The binder covers a patch of strands and neighbouring loops on a Cyanovirin-N domain-containing protein from Fusarium. The strands carry aromatic, aliphatic and charged side chains, and the loops are rich in glycine. Every structure and outcome here is predicted by computation, and none has been checked in the laboratory.

The target sequence, which may be one domain of the full protein: MRFDTIILTLLPALAAADFHIDKLSNTAISSGSSQTKWTSTVACPSNYWNCKCLTQSDRTGKVEGSLGDDVFAVRNLCGMKKLNFYKTGSNYQMYEDGGNGKVIGNCYRNDGDVGKQCGITGGNSIVTQGYVCYSYVCN

The starting design, a helical minibinder of 68 residues: QPDLSLSFEERALRDARRVPPAALREPGGIADLVSDFLKANGASFTLENARKGWAIAKRYLRKVEAAQ

Predicted structure:
Amino acid sequence: MRFDTIILTLLPALAAADFHIDKLSNTAISSGSSQTKWTSTVACPSNYWNCKCLTQSDRTGKVEGSLGDDVFAVRNLCGMKKLNFYKTGSNYQMYEDGGNGKVIGNCYRNDGDVGKQCGITGGNSIVTQGYVCYSYVCN
Amino acid sequence: QPDLSLSFEERALRDARRVPPAALREPGGIADLVSDFLKANGASFTLENARKGWAIAKRYLRKVEAAQ
Repeated sequence: MRFDTIILTLLPALAAADFHIDKLSNTAISSGSSQTKWTSTVACPSNYWNCKCLTQSDRTGKVEGSLGDDVFAVRNLCGMKKLNFYKTGSNYQMYEDGGNGKVIGNCYRNDGDVGKQCGITGGNSIVTQGYVCYSYVCN
Repeated sequence: QPDLSLSFEERALRDARRVPPAALREPGGIADLVSDFLKANGASFTLENARKGWAIAKRYLRKVEAAQ
């Protein structure tokens, strides 16, 4: 009835996120039964958000810095040499490195990625923190 | 136009002083300052310049707040 019309016609069109930036907690067992733990942060296109991108460097944006820094960068994401991210409270504004200062995307915290697991050699990786970014970088 | 008799750091600090501290504390306040500073001084929007501007703005804000 009225809800159907309002929901379908008046709901804002939610643009799909263009890519994700995820921090992972990684644990692996080395020879001798010792555990090794490390963190990594990666960017993945939304249409390639999978374990190959998250843990195997396949189409993976490489993060310079750390998620949560005032400013960090992502290299080699979807053909872009480098993108810089300026912290805006809990979120980020995205700029092209060496560009003209135009904001070309916005990133928001995304708890929906948290808990994604990927197997790695000798161990496991788990997403512990995530952002989704809206832009046309990956389309 | 940038004043070439001043260093990058000196110009960034001068620009930060023009912004009310309350505005710098708002979400995005420092980001806007850094972006505006890079534009106004013809500086490249590199990660390095952004980090420098950000560090200067945070140091200024801490100094002003400590004096209150």

Each candidate makes one swap in the working design, the best version found up to that point.

## Candidate 1: F45L

Following F45L, how does the binder compare with the working design? It is predicted to bind far worse.

The binder's Phe45 sits in the loop between helices 3 and 4. It packs against the target's Tyr95, Asn100 and Gly101, while its backbone hydrogen-bonds to Asn84 and Gly98. With leucine there, no reliable pose emerges. Leucine is still hydrophobic, so the likely loss is the broad, flat ring, a shape well suited to lying against a glycine-rich loop.

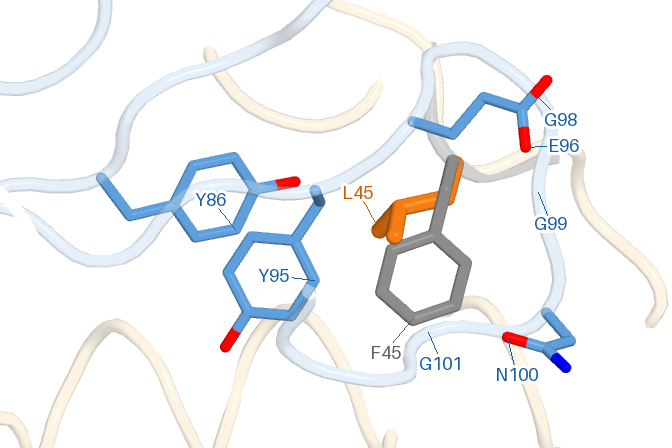
F45L near the target's Tyr95, Asn100 and Gly101, with the old side chain in gray, the new one in orange and target residues in blue. Throughout, dashed lines are the polar contacts of just the one model drawn; a bond that most other predictions lack is treated as absent in the text.

## Candidate 2: L38K

What happens to binding if we go with L38K? Predicted binding gets much weaker.

Leu38, on the binder's helix 3, only grazes the target's Tyr86, yet the lysine version has no dependable placement. Such a light contact hardly explains the drop. The leucine may support the binder's own hydrophobic packing, where a charge would be costly.

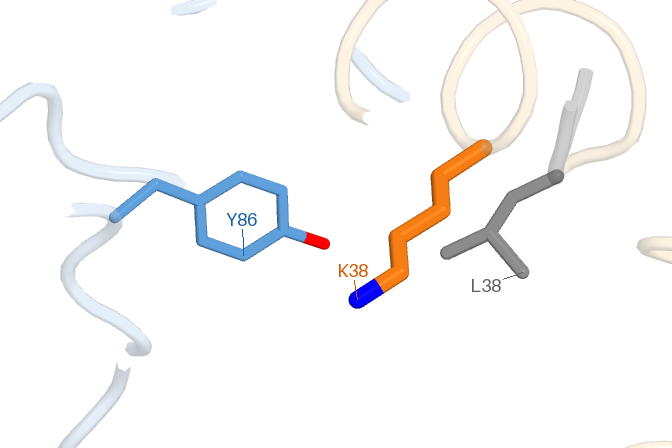
L38K, laid onto the earlier design's pose, beside the target's Tyr86.

## Candidate 3: R25K

How does R25K change affinity for the target? The prediction leaves it about unchanged.

Neither arginine nor lysine at this position on binder helix 2 keeps a lasting contact with the target. Exchanging one long, positive side chain for another away from the interface plausibly disturbs little. The working design keeps Arg25.

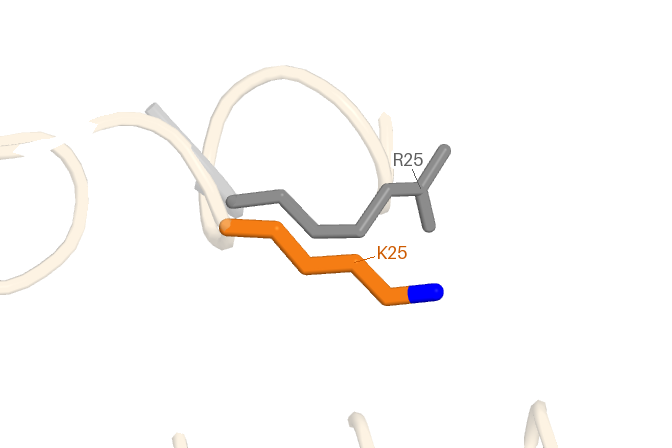
R25K, with no target residue close enough to be drawn.

## Candidate 4: L47P

What's the binding outcome of L47P? A large predicted reduction.

Leu47, on binder helix 4, nestles against the target's Val71, Phe72, Ala73 and Lys82, and its backbone hydrogen-bonds to Asp97. The proline version finds no convincing pose. Proline lacks both leucine's reach and a backbone amide hydrogen, so it probably sacrifices the packing and the hydrogen bond together.

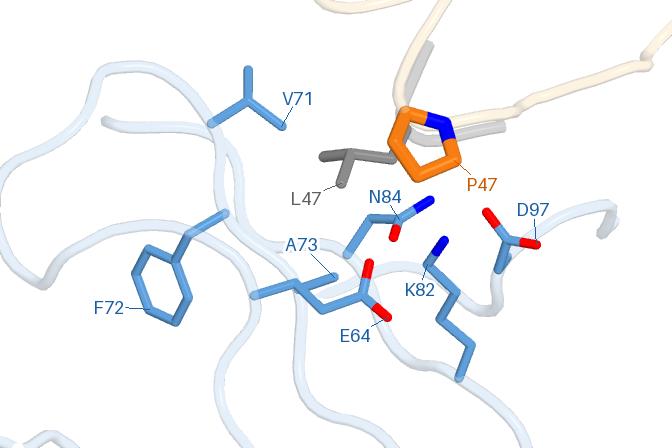
L47P, laid onto the earlier design's pose, among the target's Val71, Phe72, Ala73, Lys82 and Asp97.

## Candidate 5: R51E

Does R51E make the binder stick better to the target? No, it makes modelled binding far worse.

Arg51, also on binder helix 4, lightly brushes the target's Glu64, Gly65 and Val71. With glutamate, the binder's position becomes uncertain. A negative charge near Glu64 could be repelled, although losing arginine's length and positive charge may matter just as much.

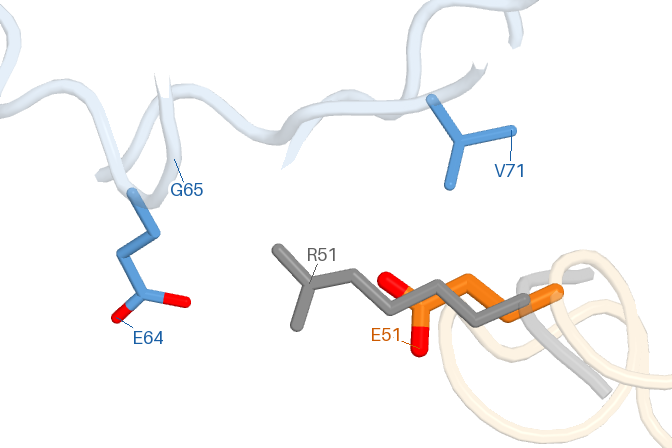
R51E near the target's Glu64, Gly65 and Val71.

## Candidate 6: K58G

Following K58G, how does the binder measure up against the working design? It is expected to bind much worse.

Lys58, farther along binder helix 4, forms a salt bridge with the target's Asp70. Glycine has no side chain to offer, and no trustworthy pose results. The missing charge pair is a likely cause, and glycine may also loosen the helix.

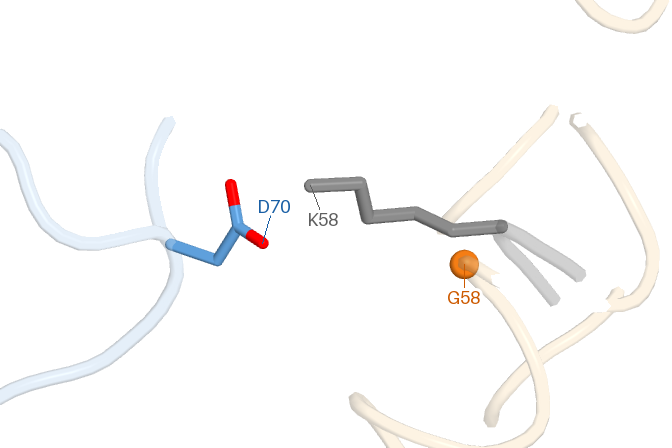
K58G, laid onto the earlier design's pose, with the target's Asp70.

## Candidate 7: R51H

What happens to binding with R51H? It weakens sharply in the prediction.

The binder's His51 packs against the target's Val71, which arginine only skims, so the contacts alone do not explain the loss. Histidine is shorter and mostly neutral. Taken with R51E, this suggests that a long, positive side chain is useful near the target's Glu64, even without a steady salt bridge.

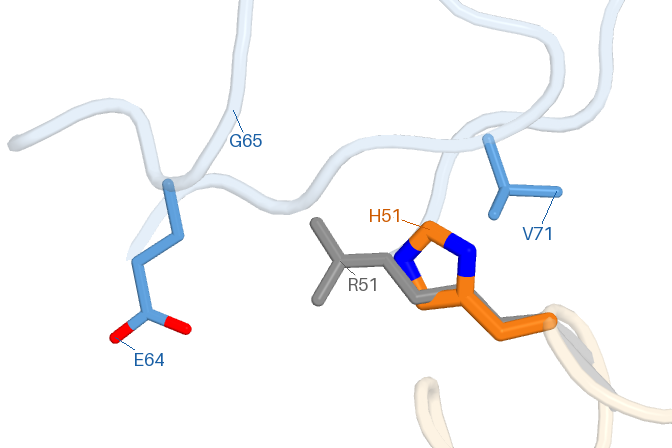
R51H beside the target's Glu64, Gly65 and Val71.

## Candidate 8: D32A

How does D32A change affinity? It lowers the predicted affinity considerably.

Asp32, on binder helix 3, has only a marginal contact with the target's Gln93, but the alanine version cannot be placed with confidence. Alanine generally suits helices, and so faint a contact leaves the result unexplained.

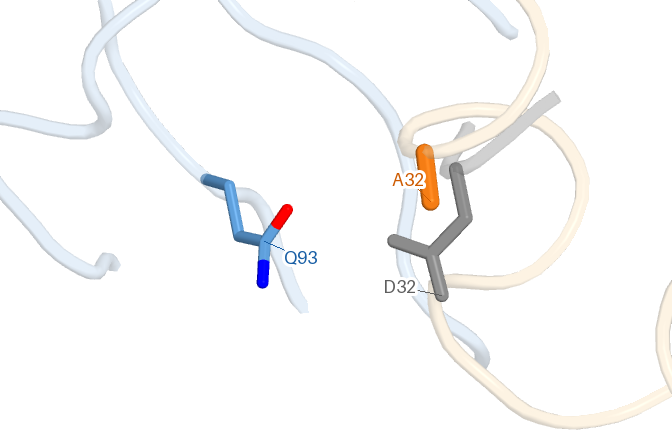
D32A near the target's Gln93.

## Candidate 9: G28N

What's the binding outcome of G28N? A predicted improvement.

Gly28, at the start of binder helix 3, hardly reaches the target's Thr88 and Gly89. Asparagine supplies a small polar side chain that packs against Thr88. Next door, the binder's Pro27 gains a backbone-to-backbone hydrogen bond with Gly89. The binder's Ser35 now rests on the target's Tyr95, while Phe45 trades its packing on Tyr95 for packing on Gly98.

The added side chain seems to settle this end of the helix against the target. G28N is carried forward into the working design.

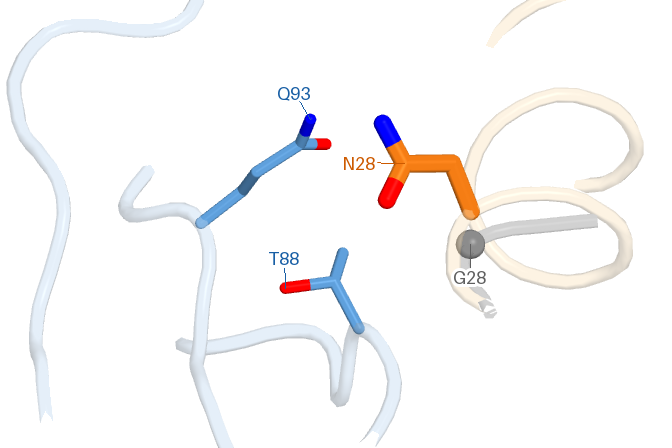
G28N with the target's Thr88 and Gln93.

## Candidate 10: W54R

Does W54R help the binder stick to the target? No, computed binding becomes far worse.

Trp54, on binder helix 4, hydrogen-bonds to the target's Asp70 and packs against Asp70, Val71, Tyr86 and Lys87. Arginine could in principle pair with Asp70, but no reliable pose appears. A flexible, charged chain is probably a poor substitute for an aromatic ring against Val71 and Tyr86, and it brings positive charge close to Lys87.

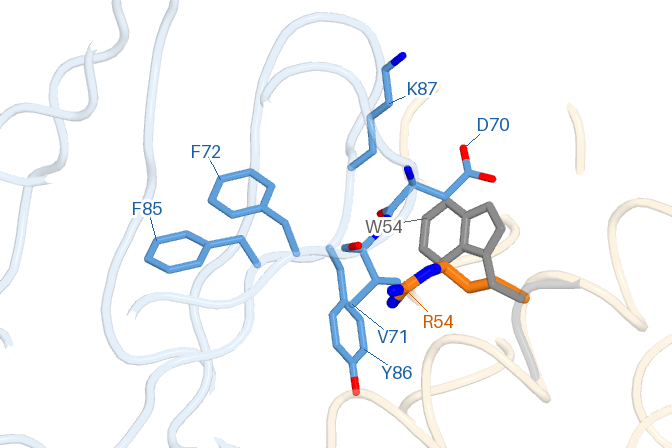
W54R, laid onto the earlier design's pose, among the target's Asp70, Val71, Tyr86 and Lys87.

## Candidate 11: D32Y

Following D32Y, how does the binder compare with the working design? It is modelled as binding far worse.

Tyrosine is much larger than the binder's Asp32, which just skirts the target's Gln93, and it leaves the binder without a well-defined placement. Since both a small and a large replacement fare badly, aspartate's charge or polarity may be what counts. The contacts do not show how.

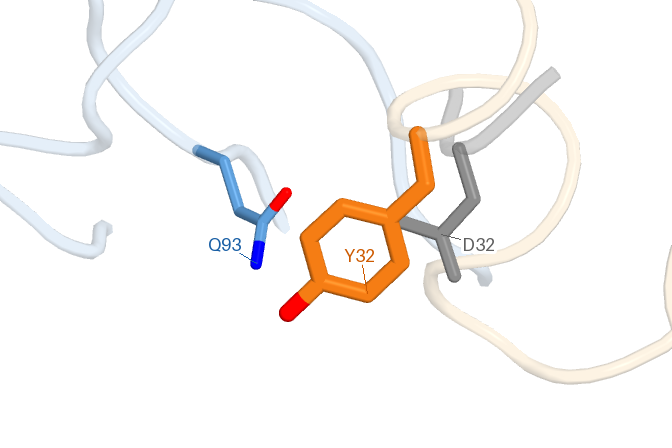
D32Y beside the target's Gln93.

## Candidate 12: K58I

What happens to binding if we go with K58I? It is predicted to get much weaker.

Isoleucine cannot reproduce the salt bridge from the binder's Lys58 to the target's Asp70, and the pose is again uncertain. Hydrophobic bulk rescues nothing here, which points to the positive charge as the loss shared with K58G.

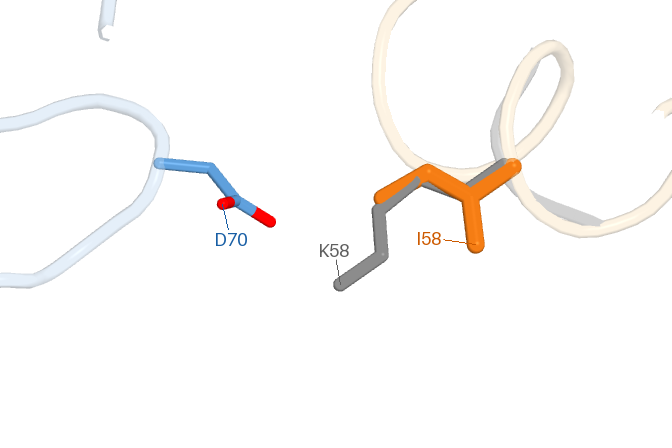
K58I near the target's Asp70.

## Candidate 13: V34I

How does V34I change affinity for the target? The prediction lowers it.

On binder helix 3, both Val34 and its replacement pack against the target's Tyr86. Elsewhere, the binder's Phe45 loses its packing on Gly98. Isoleucine's extra carbon wins no new partner and may nudge the binder slightly out of position, suggesting that space is tight.

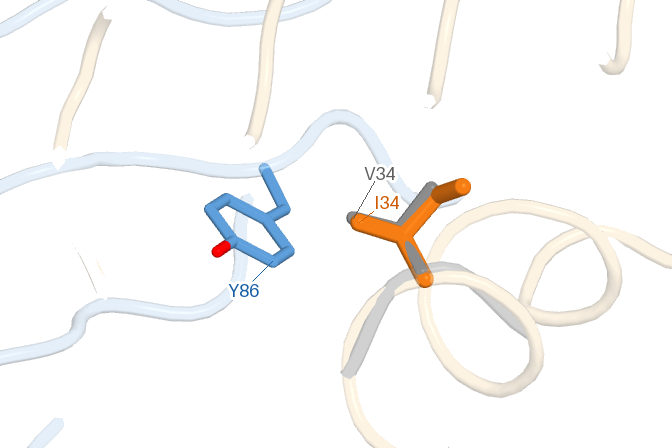
V34I against the target's Tyr86.

## Candidate 14: W54F

What's the binding outcome of W54F? A large predicted improvement.

The binder's Phe54 keeps tryptophan's packing against the target's Asp70, Val71 and Tyr86, but gives up the hydrogen bond to Asp70 and the contact with Lys87. Elsewhere in the binder, Phe45 regains Tyr95, Arg51 now packs on Val71, and Val34 eases away from Tyr86.

The smaller ring may let the binder seat more comfortably. Together with W54R, this suggests that aromatic packing matters more here than a hydrogen-bond donor. W54F joins G28N in the working design.

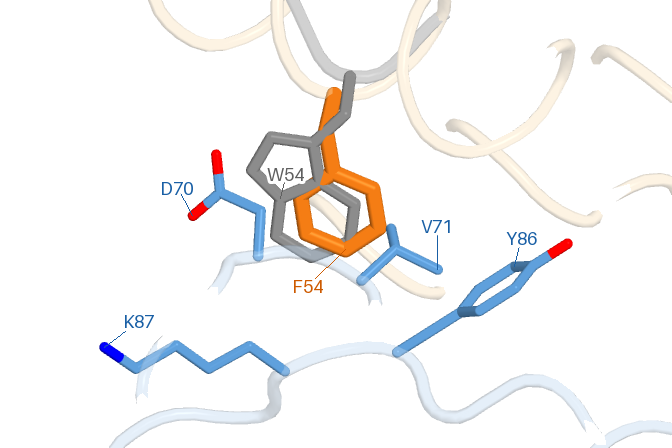
W54F among the target's Asp70, Val71, Tyr86 and Lys87.

## Candidate 15: V34F

Does V34F make the binder stick better? No, it is expected to bind far worse.

The binder's Val34 now only brushes the target's Tyr86. Phenylalanine might seem able to close that gap, but it yields no credible pose. As with V34I, crowding is a plausible cause, either at the interface or within the binder itself.

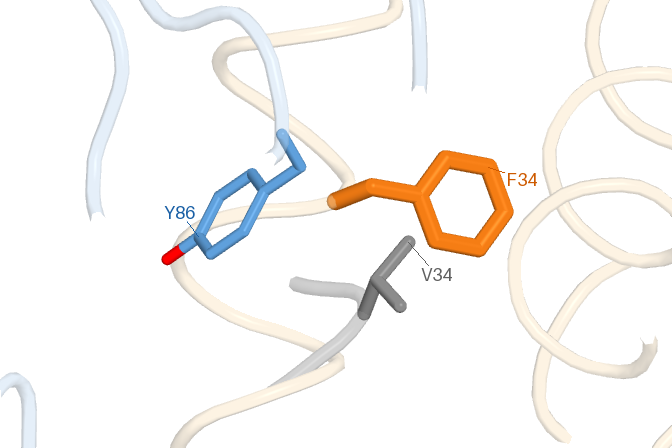
V34F beside the target's Tyr86.

## Candidate 16: F45A

Following F45A, how does the binder stand against the working design? Its predicted binding is far worse.

The binder's Ala45 preserves the backbone hydrogen bonds to the target's Asn84 and Gly98, but the packing on Tyr95, Asn100 and Gly101 disappears. A new hydrogen bond from the binder's Ser35 to the Gly101 backbone does not compensate. Alongside F45L, this implies that the ring supplies something neither the backbone nor an aliphatic side chain can.

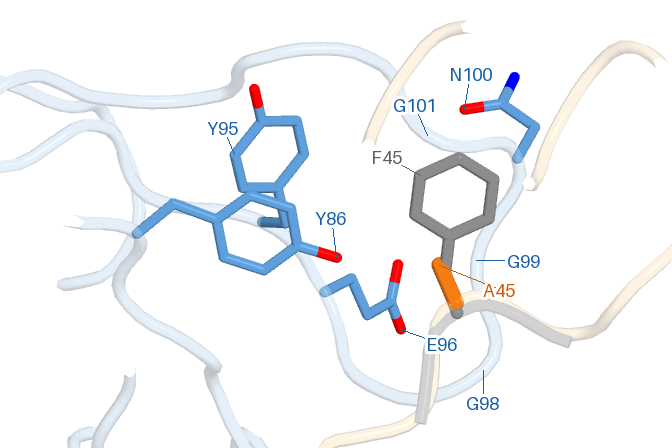
F45A near the target's Tyr95, Gly98, Asn100 and Gly101.

## What this target wants

The best design overall is candidate 14, which carries G28N and W54F. It is predicted to bind far better than the starting design, and its interface is modelled with confidence.

Its sequence: QPDLSLSFEERALRDARRVPPAALREPNGIADLVSDFLKANGASFTLENARKGFAIAKRYLRKVEAAQ

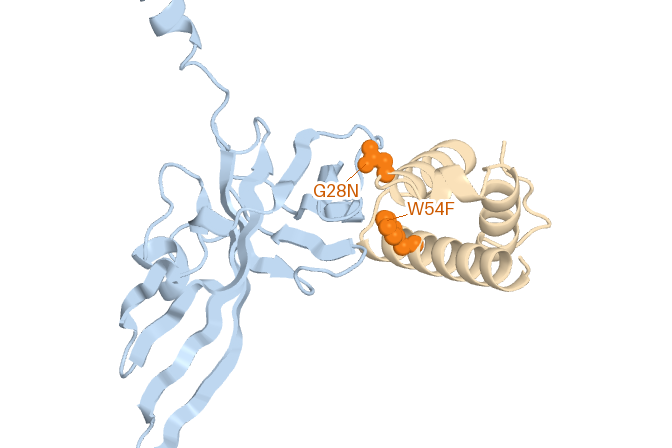
The whole final complex, with the target in pale blue, the binder in pale orange and the side chains that differ from the start as orange spheres.

The predictions favor a hydrophobic centre built from the binder's Phe45, Leu47 and Phe54. Position 45 needs a flat ring against the target's Tyr95, Asn100 and Gly101. Position 47 suits leucine, which reaches Val71, Phe72 and Ala73 and leaves the backbone free to bond with Asp97. At position 54, against Val71 and Tyr86, phenylalanine is preferred to tryptophan. The binder's small Ala31 and Ala50 also rest on Tyr86, though neither is varied here.

Around that centre, the predictions favor the binder's Lys58 paired with the target's Asp70, Arg51 near Glu64 and Val71, and Asn28 against Thr88. They argue against proline at binder position 47, charge in place of Leu38 or the ring at 54, extra bulk at 34, and removing the charges at 32, 51 or 58. Even residues that scarcely meet the target can be costly to replace.